# Substitutions in a minibinder against NADH-quinone oxidoreductase subunit E

The target was bacterial NADH-quinone oxidoreductase subunit E.

Target sequence: MNNQSTSADTGLEEFTQEQIAQVEAVISRYVNKPGSLIPVLEHVQEILGYLPMPVQRLIAERLNLPPAQVYGVVTFYSFFTMVPRGRHTLRVCLGTACYVRGSQKLLDKLQERLGIEPGGCTPDRRFSLETVRCLGACGLAPVVMVDGDTHGQMKTSSLDSVLEHYP

Starting binder sequence: GSEEEIKKAIEKVEELLKSEKDKKIVEAVKEFIKAVEEGKEDYLAIAEEVKELIEGNYVLLEHFAELVYLIKNN

In silico complex, binder last:
């Protein structure tokens, strides 16, 4: 008896039935076409936002491809991600001016506060954390950016009050 | 075994190279395979060069990516 028809315990529970139906439709357009894996991954990532292992297994099964091929492609290209995207993206500038003024302490505090490393996403999907090398805006160092908002002259004591503006 | 999977992946990539017209791509992929077969540690750097060269040939790229993954994980 094949239990693959149930969505419970498949790792796909976080996605809506409409999302899964869109993914299946995309995959069916490419079945039996050579070179289909990359286009399928691009479309599925557009629909779902990221490519976790359960989604990769679904794609491998539907396209009749080795799981190693799917995972190999996903990890080979930086465009693809296996990490969900948070509702807000925190960017800590580690450029020279910001580093001298203590941006590492800001980053350390954010990692402690959020429980994630750079490149990660909080479990509630509220924040993604990234580091950047700042080009140009060093007069405001140290800088933390949230989405499109620039927060200059940041102190670790101000982090919680800034984060409260981003639900 | 994994050695057999790697052999099959190399054979598939080599088969796809027969129809590849870009000599730079053919030479880079062959250099990668030679480095792997000789046990050289710099094959990952060569793999990055190959990745930049074979954009647009999705069939070759998908099989090359699988090969790289299999080698990294023995």
């Amino acid at each position: 008896m094949n239990n693959q028809s149930t969505s419970a315990d498949t790792g796909l529970e976080e996605f809506t039935q409409e999302q899964i139906a869109q993914v299946e439709a995309v995959i069916s357009r490419y079945v039996n076409k050579p070179g289909s894996l990359i286009p399928v991954l691009e479309h599925v990532q557009e629909i779902l936002g990221y490519l976790p292992m359960p989604v990769q297994r679904l794609i491998a099964e539907r396209l009749n491809l080795p799981p190693a091929q799917v995972y190999g492609v996903v990890t080979f290209y930086s465009f693809f991600t296996m990490v969900p995207r948070g509702r807000h993206t925190l960017r800590v500038c580690l450029g020279t001016a910001c580093y001298v003024r203590g941006s590492q302490k800001l980053l350390d505090k954010l990692q402690e506060r959020l429980g994630i490393e750079p490149g990660g996403c909080t479990p509630d999907r509220r924040f993604s954390l990234e580091t950047v090398r700042c080009l140009g805006a060093c007069g405001l160092a140290p800088v933390v950016m949230v989405d499109g908002d620039t927060h200059g002259q940041m102190k670790t004591s101000s982090l919680d009050s800034v984060l409260e503006h981003y639900p | 075994g994994s050695e057999e999977e790697i052999k099959k992946a190399i054979e598939k990539v080599e088969e796809l190279l027969k129809s590849e017209k870009d000599k730079k791509i053919v030479e880079a992929v062959k250099e990668f395979i030679k480095a792997v077969e000789e046990g050289k540690e710099d094959y990952l750097a060569i793999a990055e060069e190959v990745k930049e060269l074979i954009e647009g040939n999705y069939v070759l790229l998908e099989h090359f990516a699988e090969l790289v993954y299999l080698i990294k994980n023995n």

All structures and binding outcomes described here were computed rather than measured.

## Round 1

Changing binder glutamate 62 to aspartate was predicted to diminish binding relative to the starting design, which remained the reference. From helix 4, Glu62 had rested against target Gly35, Leu37, Ile38 and Val73, and hydrogen-bonded to the backbone of Leu37 and Ile38. The variant could not be placed reliably, so the contacts of the shorter acid were unknown.

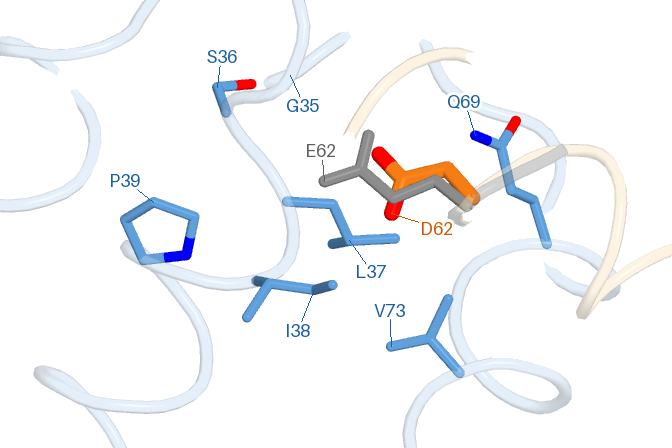
Glutamate 62 to aspartate near target Gly35, Leu37, Ile38 and Val73, with the old side chain gray, the new one orange and target residues blue. Here and below, any dashes link polar atoms that lie close in one sampled model; the discussion ignores those that don't recur across predictions.

## Round 2

Leucine 61 to phenylalanine, also in helix 4, left predicted binding about the same and was not kept. Both side chains lay against target Ile38, Phe76 and Tyr77, suggesting that this hydrophobic patch could accommodate a ring but gained little from it.

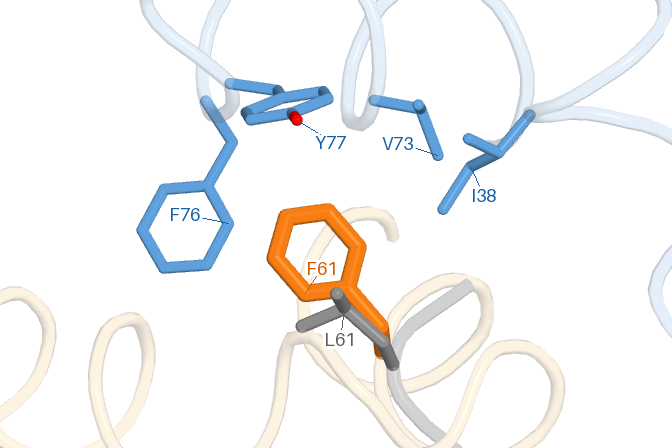
Leucine 61 to phenylalanine beside target Ile38, Phe76 and Tyr77.

## Round 3

Leucine 61 to tyrosine underperformed in silico, and leucine stayed. No dependable binding arrangement emerged. Since phenylalanine had been tolerated, the added hydroxyl was the likely liability, perhaps being costly to bury against target Ile38, Phe76 and Tyr77.

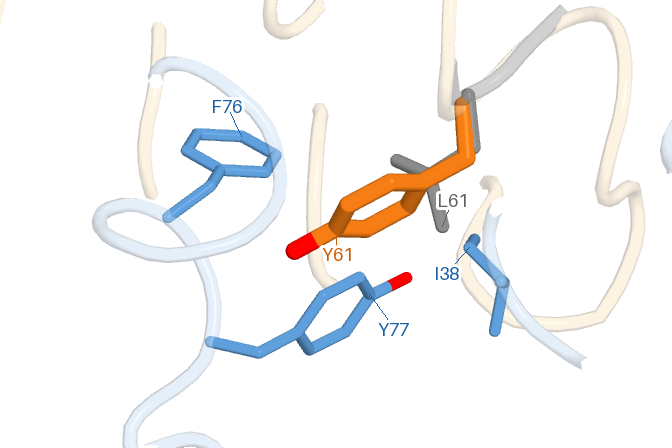
Leucine 61 to tyrosine, overlaid on the reference pose, with target Ile38, Phe76 and Tyr77.

## Round 4

Tyrosine 69 to asparagine, in helix 4, ranked worse and was discarded. The ring had covered target Ala68, Tyr71 and Gly72. A small polar amide would probably cover that surface poorly, although the variant's position was too uncertain to confirm this.

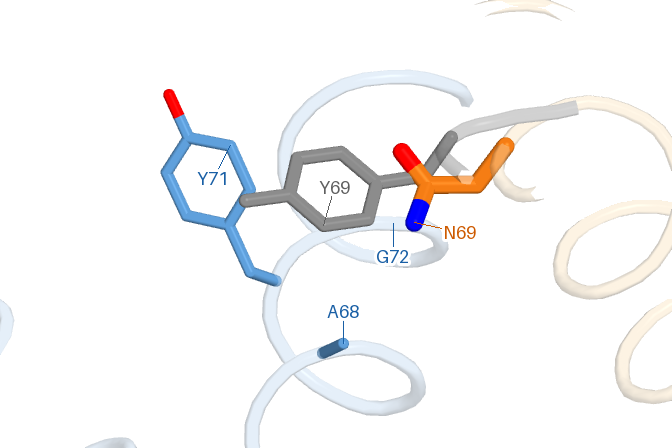
Tyrosine 69 to asparagine near target Ala68, Tyr71 and Gly72.

## Round 5

Glutamate 62 to phenylalanine was expected to reduce affinity, so the reference stood. The modelled complex was unreliable, but a phenyl ring cannot reproduce glutamate's hydrogen bonds to the backbone of target Leu37 and Ile38.

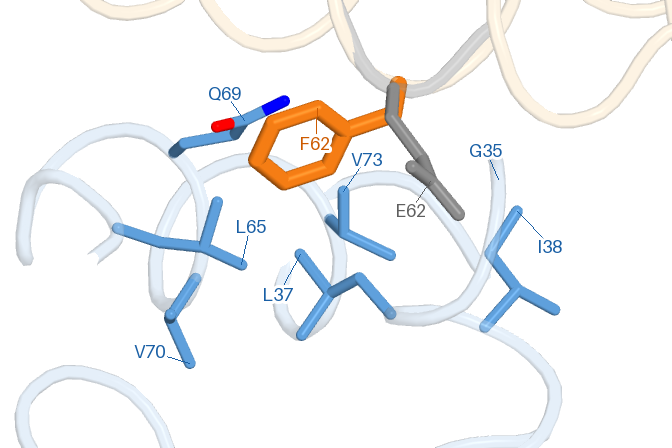
Glutamate 62 to phenylalanine, overlaid on the reference pose, near target Gly35, Leu37, Ile38 and Val73.

## Round 6

Glutamate 66 to tyrosine, in helix 4, was predicted to boost binding and entered the reference. Both residues contacted target Ala68 and Gln69, but the ring plausibly offered a broader, uncharged surface. Elsewhere, binder Val68 gained contact with target Phe76 as binder Leu61 lost it. Binder Glu62 added a hydrogen bond to the backbone of target Ser36 and parted from target Val73.

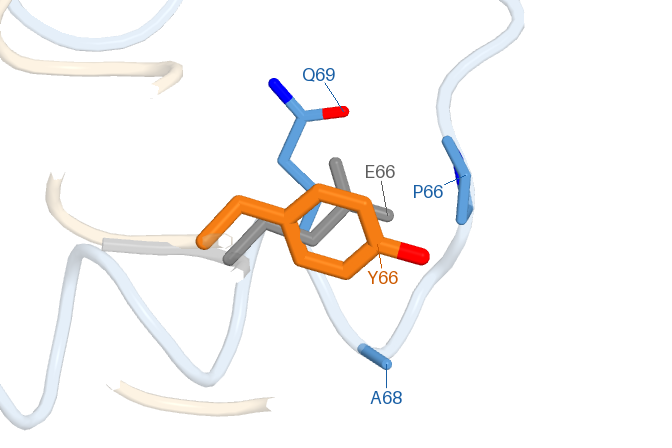
Glutamate 66 to tyrosine beside target Pro66, Ala68 and Gln69.

## Round 7

Alanine 45 to valine, in helix 3, ranked level with the reference and was dropped. Neither residue made lasting contact with the target.

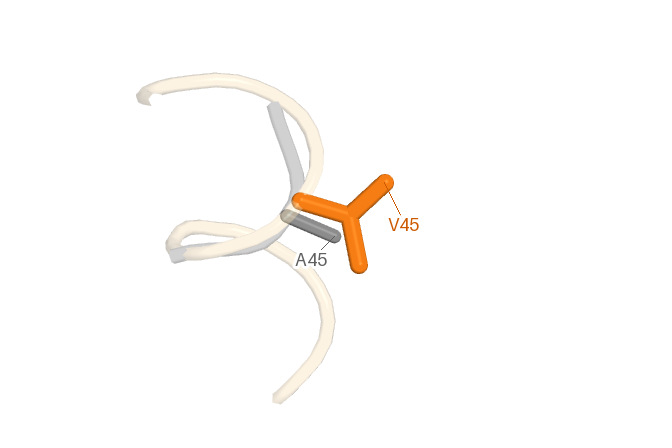
Alanine 45 to valine, with no target residue close enough to show.

## Round 8

Alanine 65 to glycine, in helix 4, outperformed the reference in silico and was carried forward. Alanine had pressed against target Val73 and Phe76, whereas glycine only grazed these residues, Gly72 and Tyr77. Binder Ala47 now reached target Phe76, and the backbone of binder Leu61 hydrogen-bonded to target Tyr77. Binder Glu62 lost its contacts with target Gly35, Ser36 and Ile38. Although glycine usually destabilizes helices, removing the methyl group may have let the binder settle more favorably around the target's aromatic rings.

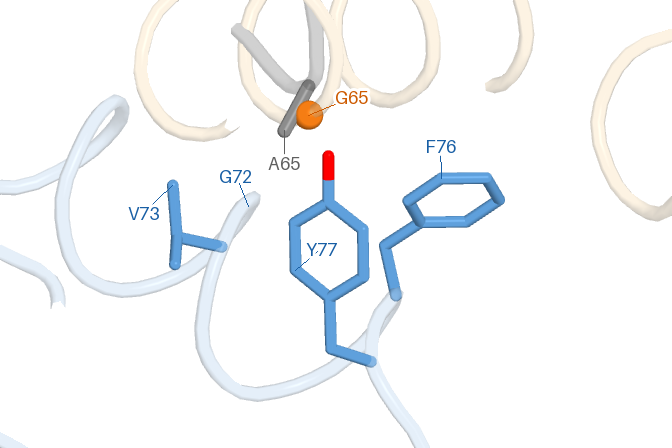
Alanine 65 to glycine facing target Gly72, Val73, Phe76 and Tyr77.

## Round 9

Lysine 51 to tryptophan, in helix 3, made predicted binding far weaker and was rejected. Lysine had lain along target Phe76 and Tyr77 while hydrogen-bonding to the Phe76 backbone. The variant had no trustworthy placement; the rigid indole presumably could not mimic that slender, flexible donor.

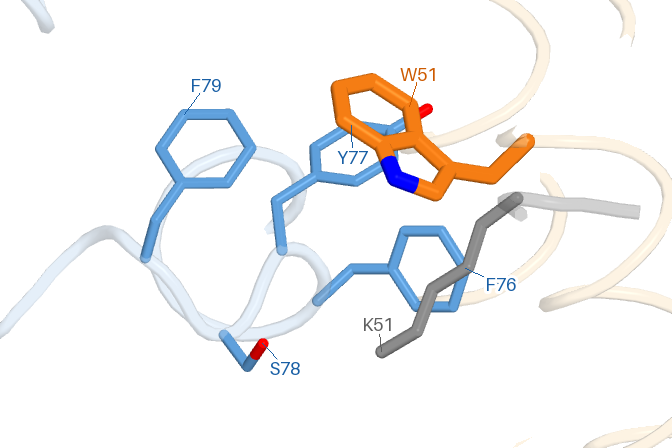
Lysine 51 to tryptophan near target Phe76, Tyr77, Ser78 and Phe79.

## Round 10

Glutamate 62 to aspartate, now alongside binder Gly65 and Tyr66, again ranked worse, and glutamate was retained. In the reference it touched target Leu37 and hydrogen-bonded to Gln69. Aspartate touched target Gly35 and Leu37 and bonded to the backbone of Leu37 and Ile38, but lacked the Gln69 bond. Shorter reach may have mattered in both rounds, though the contacts alone did not explain the decline.

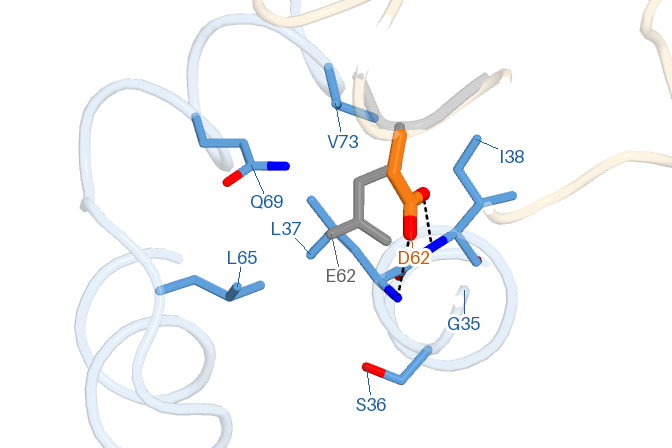
Glutamate 62 to aspartate near target Gly35, Leu37, Ile38 and Gln69.

## Round 11

Lysine 51 to tyrosine underperformed by a wide margin in silico and was set aside. As with tryptophan, no credible complex was obtained, suggesting that an aromatic residue could not replace lysine at target Phe76 and Tyr77, even when it carried a hydrogen-bond donor.

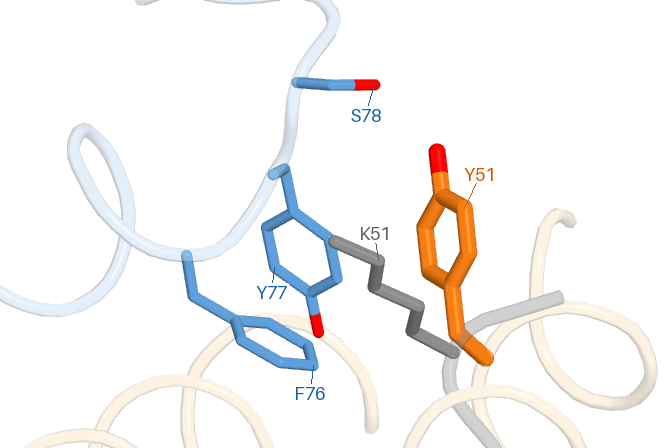
Lysine 51 to tyrosine beside target Phe76, Tyr77 and Ser78.

## Round 12

Leucine 61 to valine was expected to reduce affinity sharply, leaving the reference unchanged. Valine still touched target Ile38 and Tyr77, but the hydrogen bond from the binder backbone to Tyr77 disappeared. Its shorter, beta-branched side chain, less suited to a helix, may have disturbed the local fit.

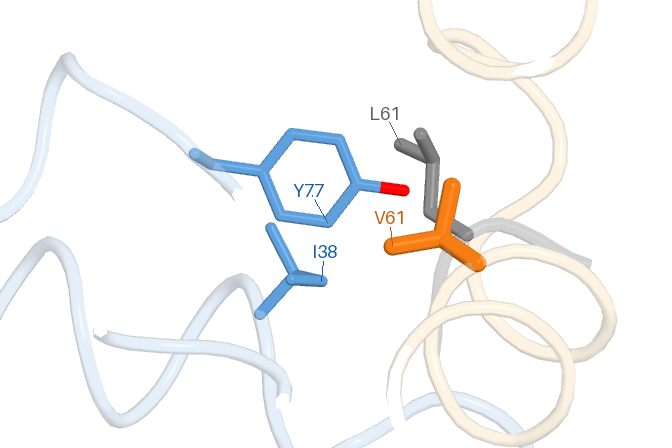
Leucine 61 to valine with target Ile38 and Tyr77.

## Round 13

With leucine 61 to methionine, predicted binding was stronger, and the variant became the reference. Methionine preserved the packing against target Ile38 and Tyr77 and the backbone bond to Tyr77, while the backbone of binder Glu62 gained a hydrogen bond to target Gln69. A long, unbranched hydrophobic chain probably adapted better to the same patch.

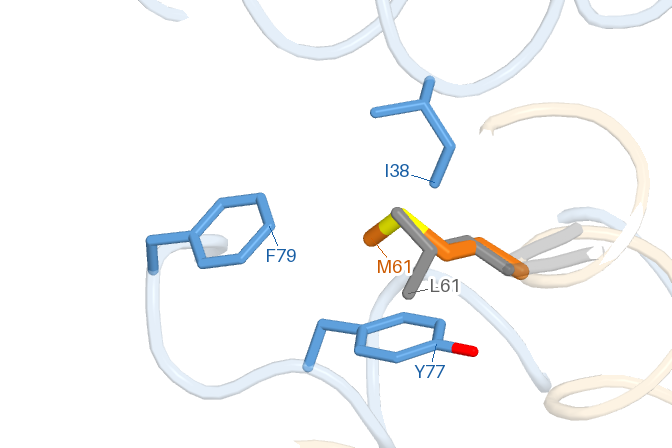
Leucine 61 to methionine near target Ile38, Tyr77 and Phe79.

## Round 14

Glutamate 20 to isoleucine made no appreciable difference to predicted binding and was not adopted. This binder loop position had no persistent target contact with either side chain.

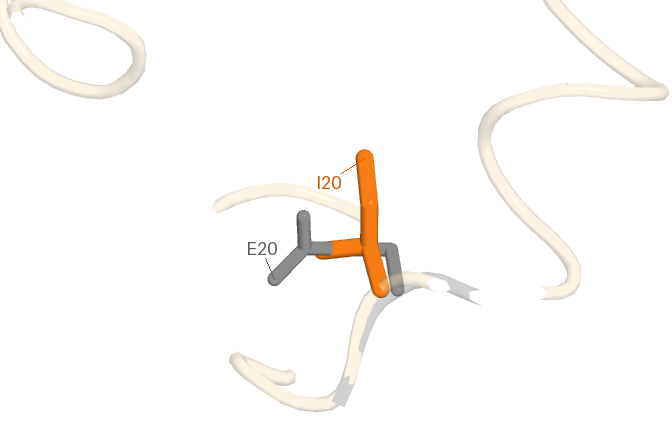
Glutamate 20 to isoleucine, with no target residue near enough to draw.

## Round 15

Histidine 63 to arginine, in helix 4, ranked about the same, so histidine remained. Each only brushed target Gln69, and a regained contact between binder Glu62 and target Gly35 brought no evident benefit.

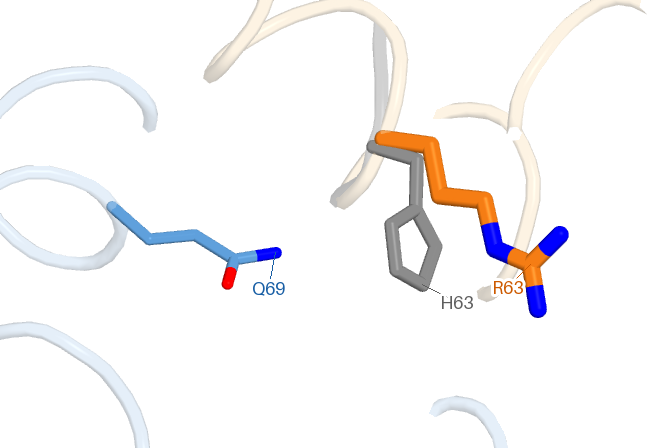
Histidine 63 to arginine beside target Gln69.

## Round 16

Glutamate 48 to tyrosine, in helix 3, performed much like the reference in silico and was not retained. Tyrosine packed against target Phe76, which glutamate had scarcely reached, so added contact did not by itself improve the prediction.

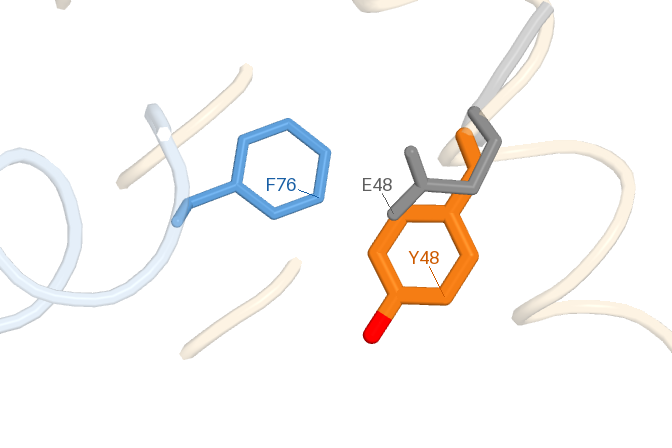
Glutamate 48 to tyrosine next to target Phe76.

## Round 17

Lysine 51 to leucine was predicted to diminish binding greatly, and lysine was kept. Leucine maintained contact with target Phe76 and Tyr77 but could not hydrogen-bond to the Phe76 backbone. Binder Ala47 and Phe64 also lost contact with that residue, and binder Glu62 lost its backbone bond to target Gln69. Taken with the aromatic variants, this suggested that lysine's well-placed amine helped hold the wider interface in register.

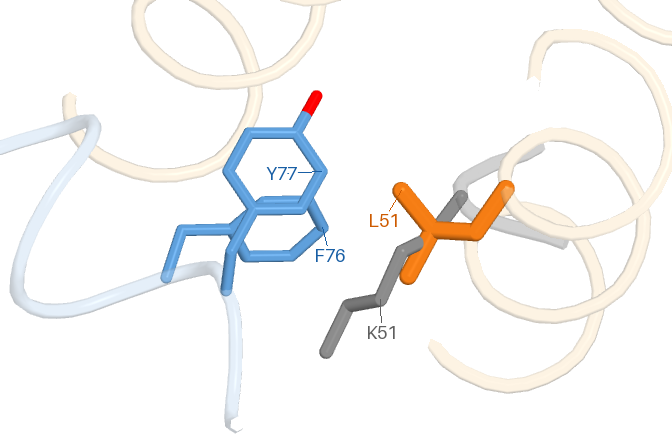
Lysine 51 to leucine beside target Phe76 and Tyr77.

## The final design and what the predictions favored

The best design combined glutamate 66 to tyrosine, alanine 65 to glycine and leucine 61 to methionine, and it ranked far better than the start, with a confidently predicted interface.

Final binder sequence: GSEEEIKKAIEKVEELLKSEKDKKIVEAVKEFIKAVEEGKEDYLAIAEEVKELIEGNYVLMEHFGYLVYLIKNN

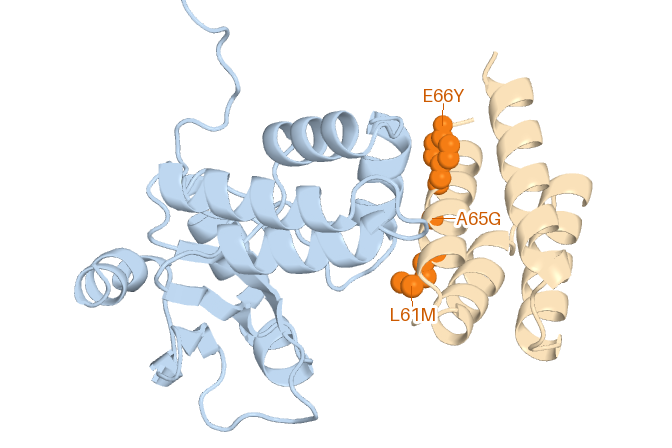
The final complex, with the target pale blue, the binder pale orange and the side chains that differ from the start as orange spheres.

Binder helix 4 carried most of the modelled interface, supported by helix 3. Binder Ala47, Lys51, Phe64 and Val68 gathered around target Phe76, and binder Met61 spanned target Ile38 and Tyr77. Binder Tyr58, Val59 and Glu62 met the target stretch from Pro34 to Pro39, while binder Tyr66 and Tyr69 met that from Ala68 to Gly72. Positions 47, 58, 59, 64 and 68 were never varied, so their preferences remained unknown.

The predictions favored long polar side chains where the binder reached the target backbone: lysine at 51, where every replacement was very costly, and glutamate at 62 over aspartate or phenylalanine. At 61 they favored a flexible hydrophobic residue, with methionine ahead of leucine, phenylalanine tolerated in the starting design, and valine and tyrosine to be avoided. They also favored glycine over alanine at 65, and tyrosine over the smaller polar residues compared at 66 and 69. Substitutions at the edge of the interface or away from it offered no predicted gain.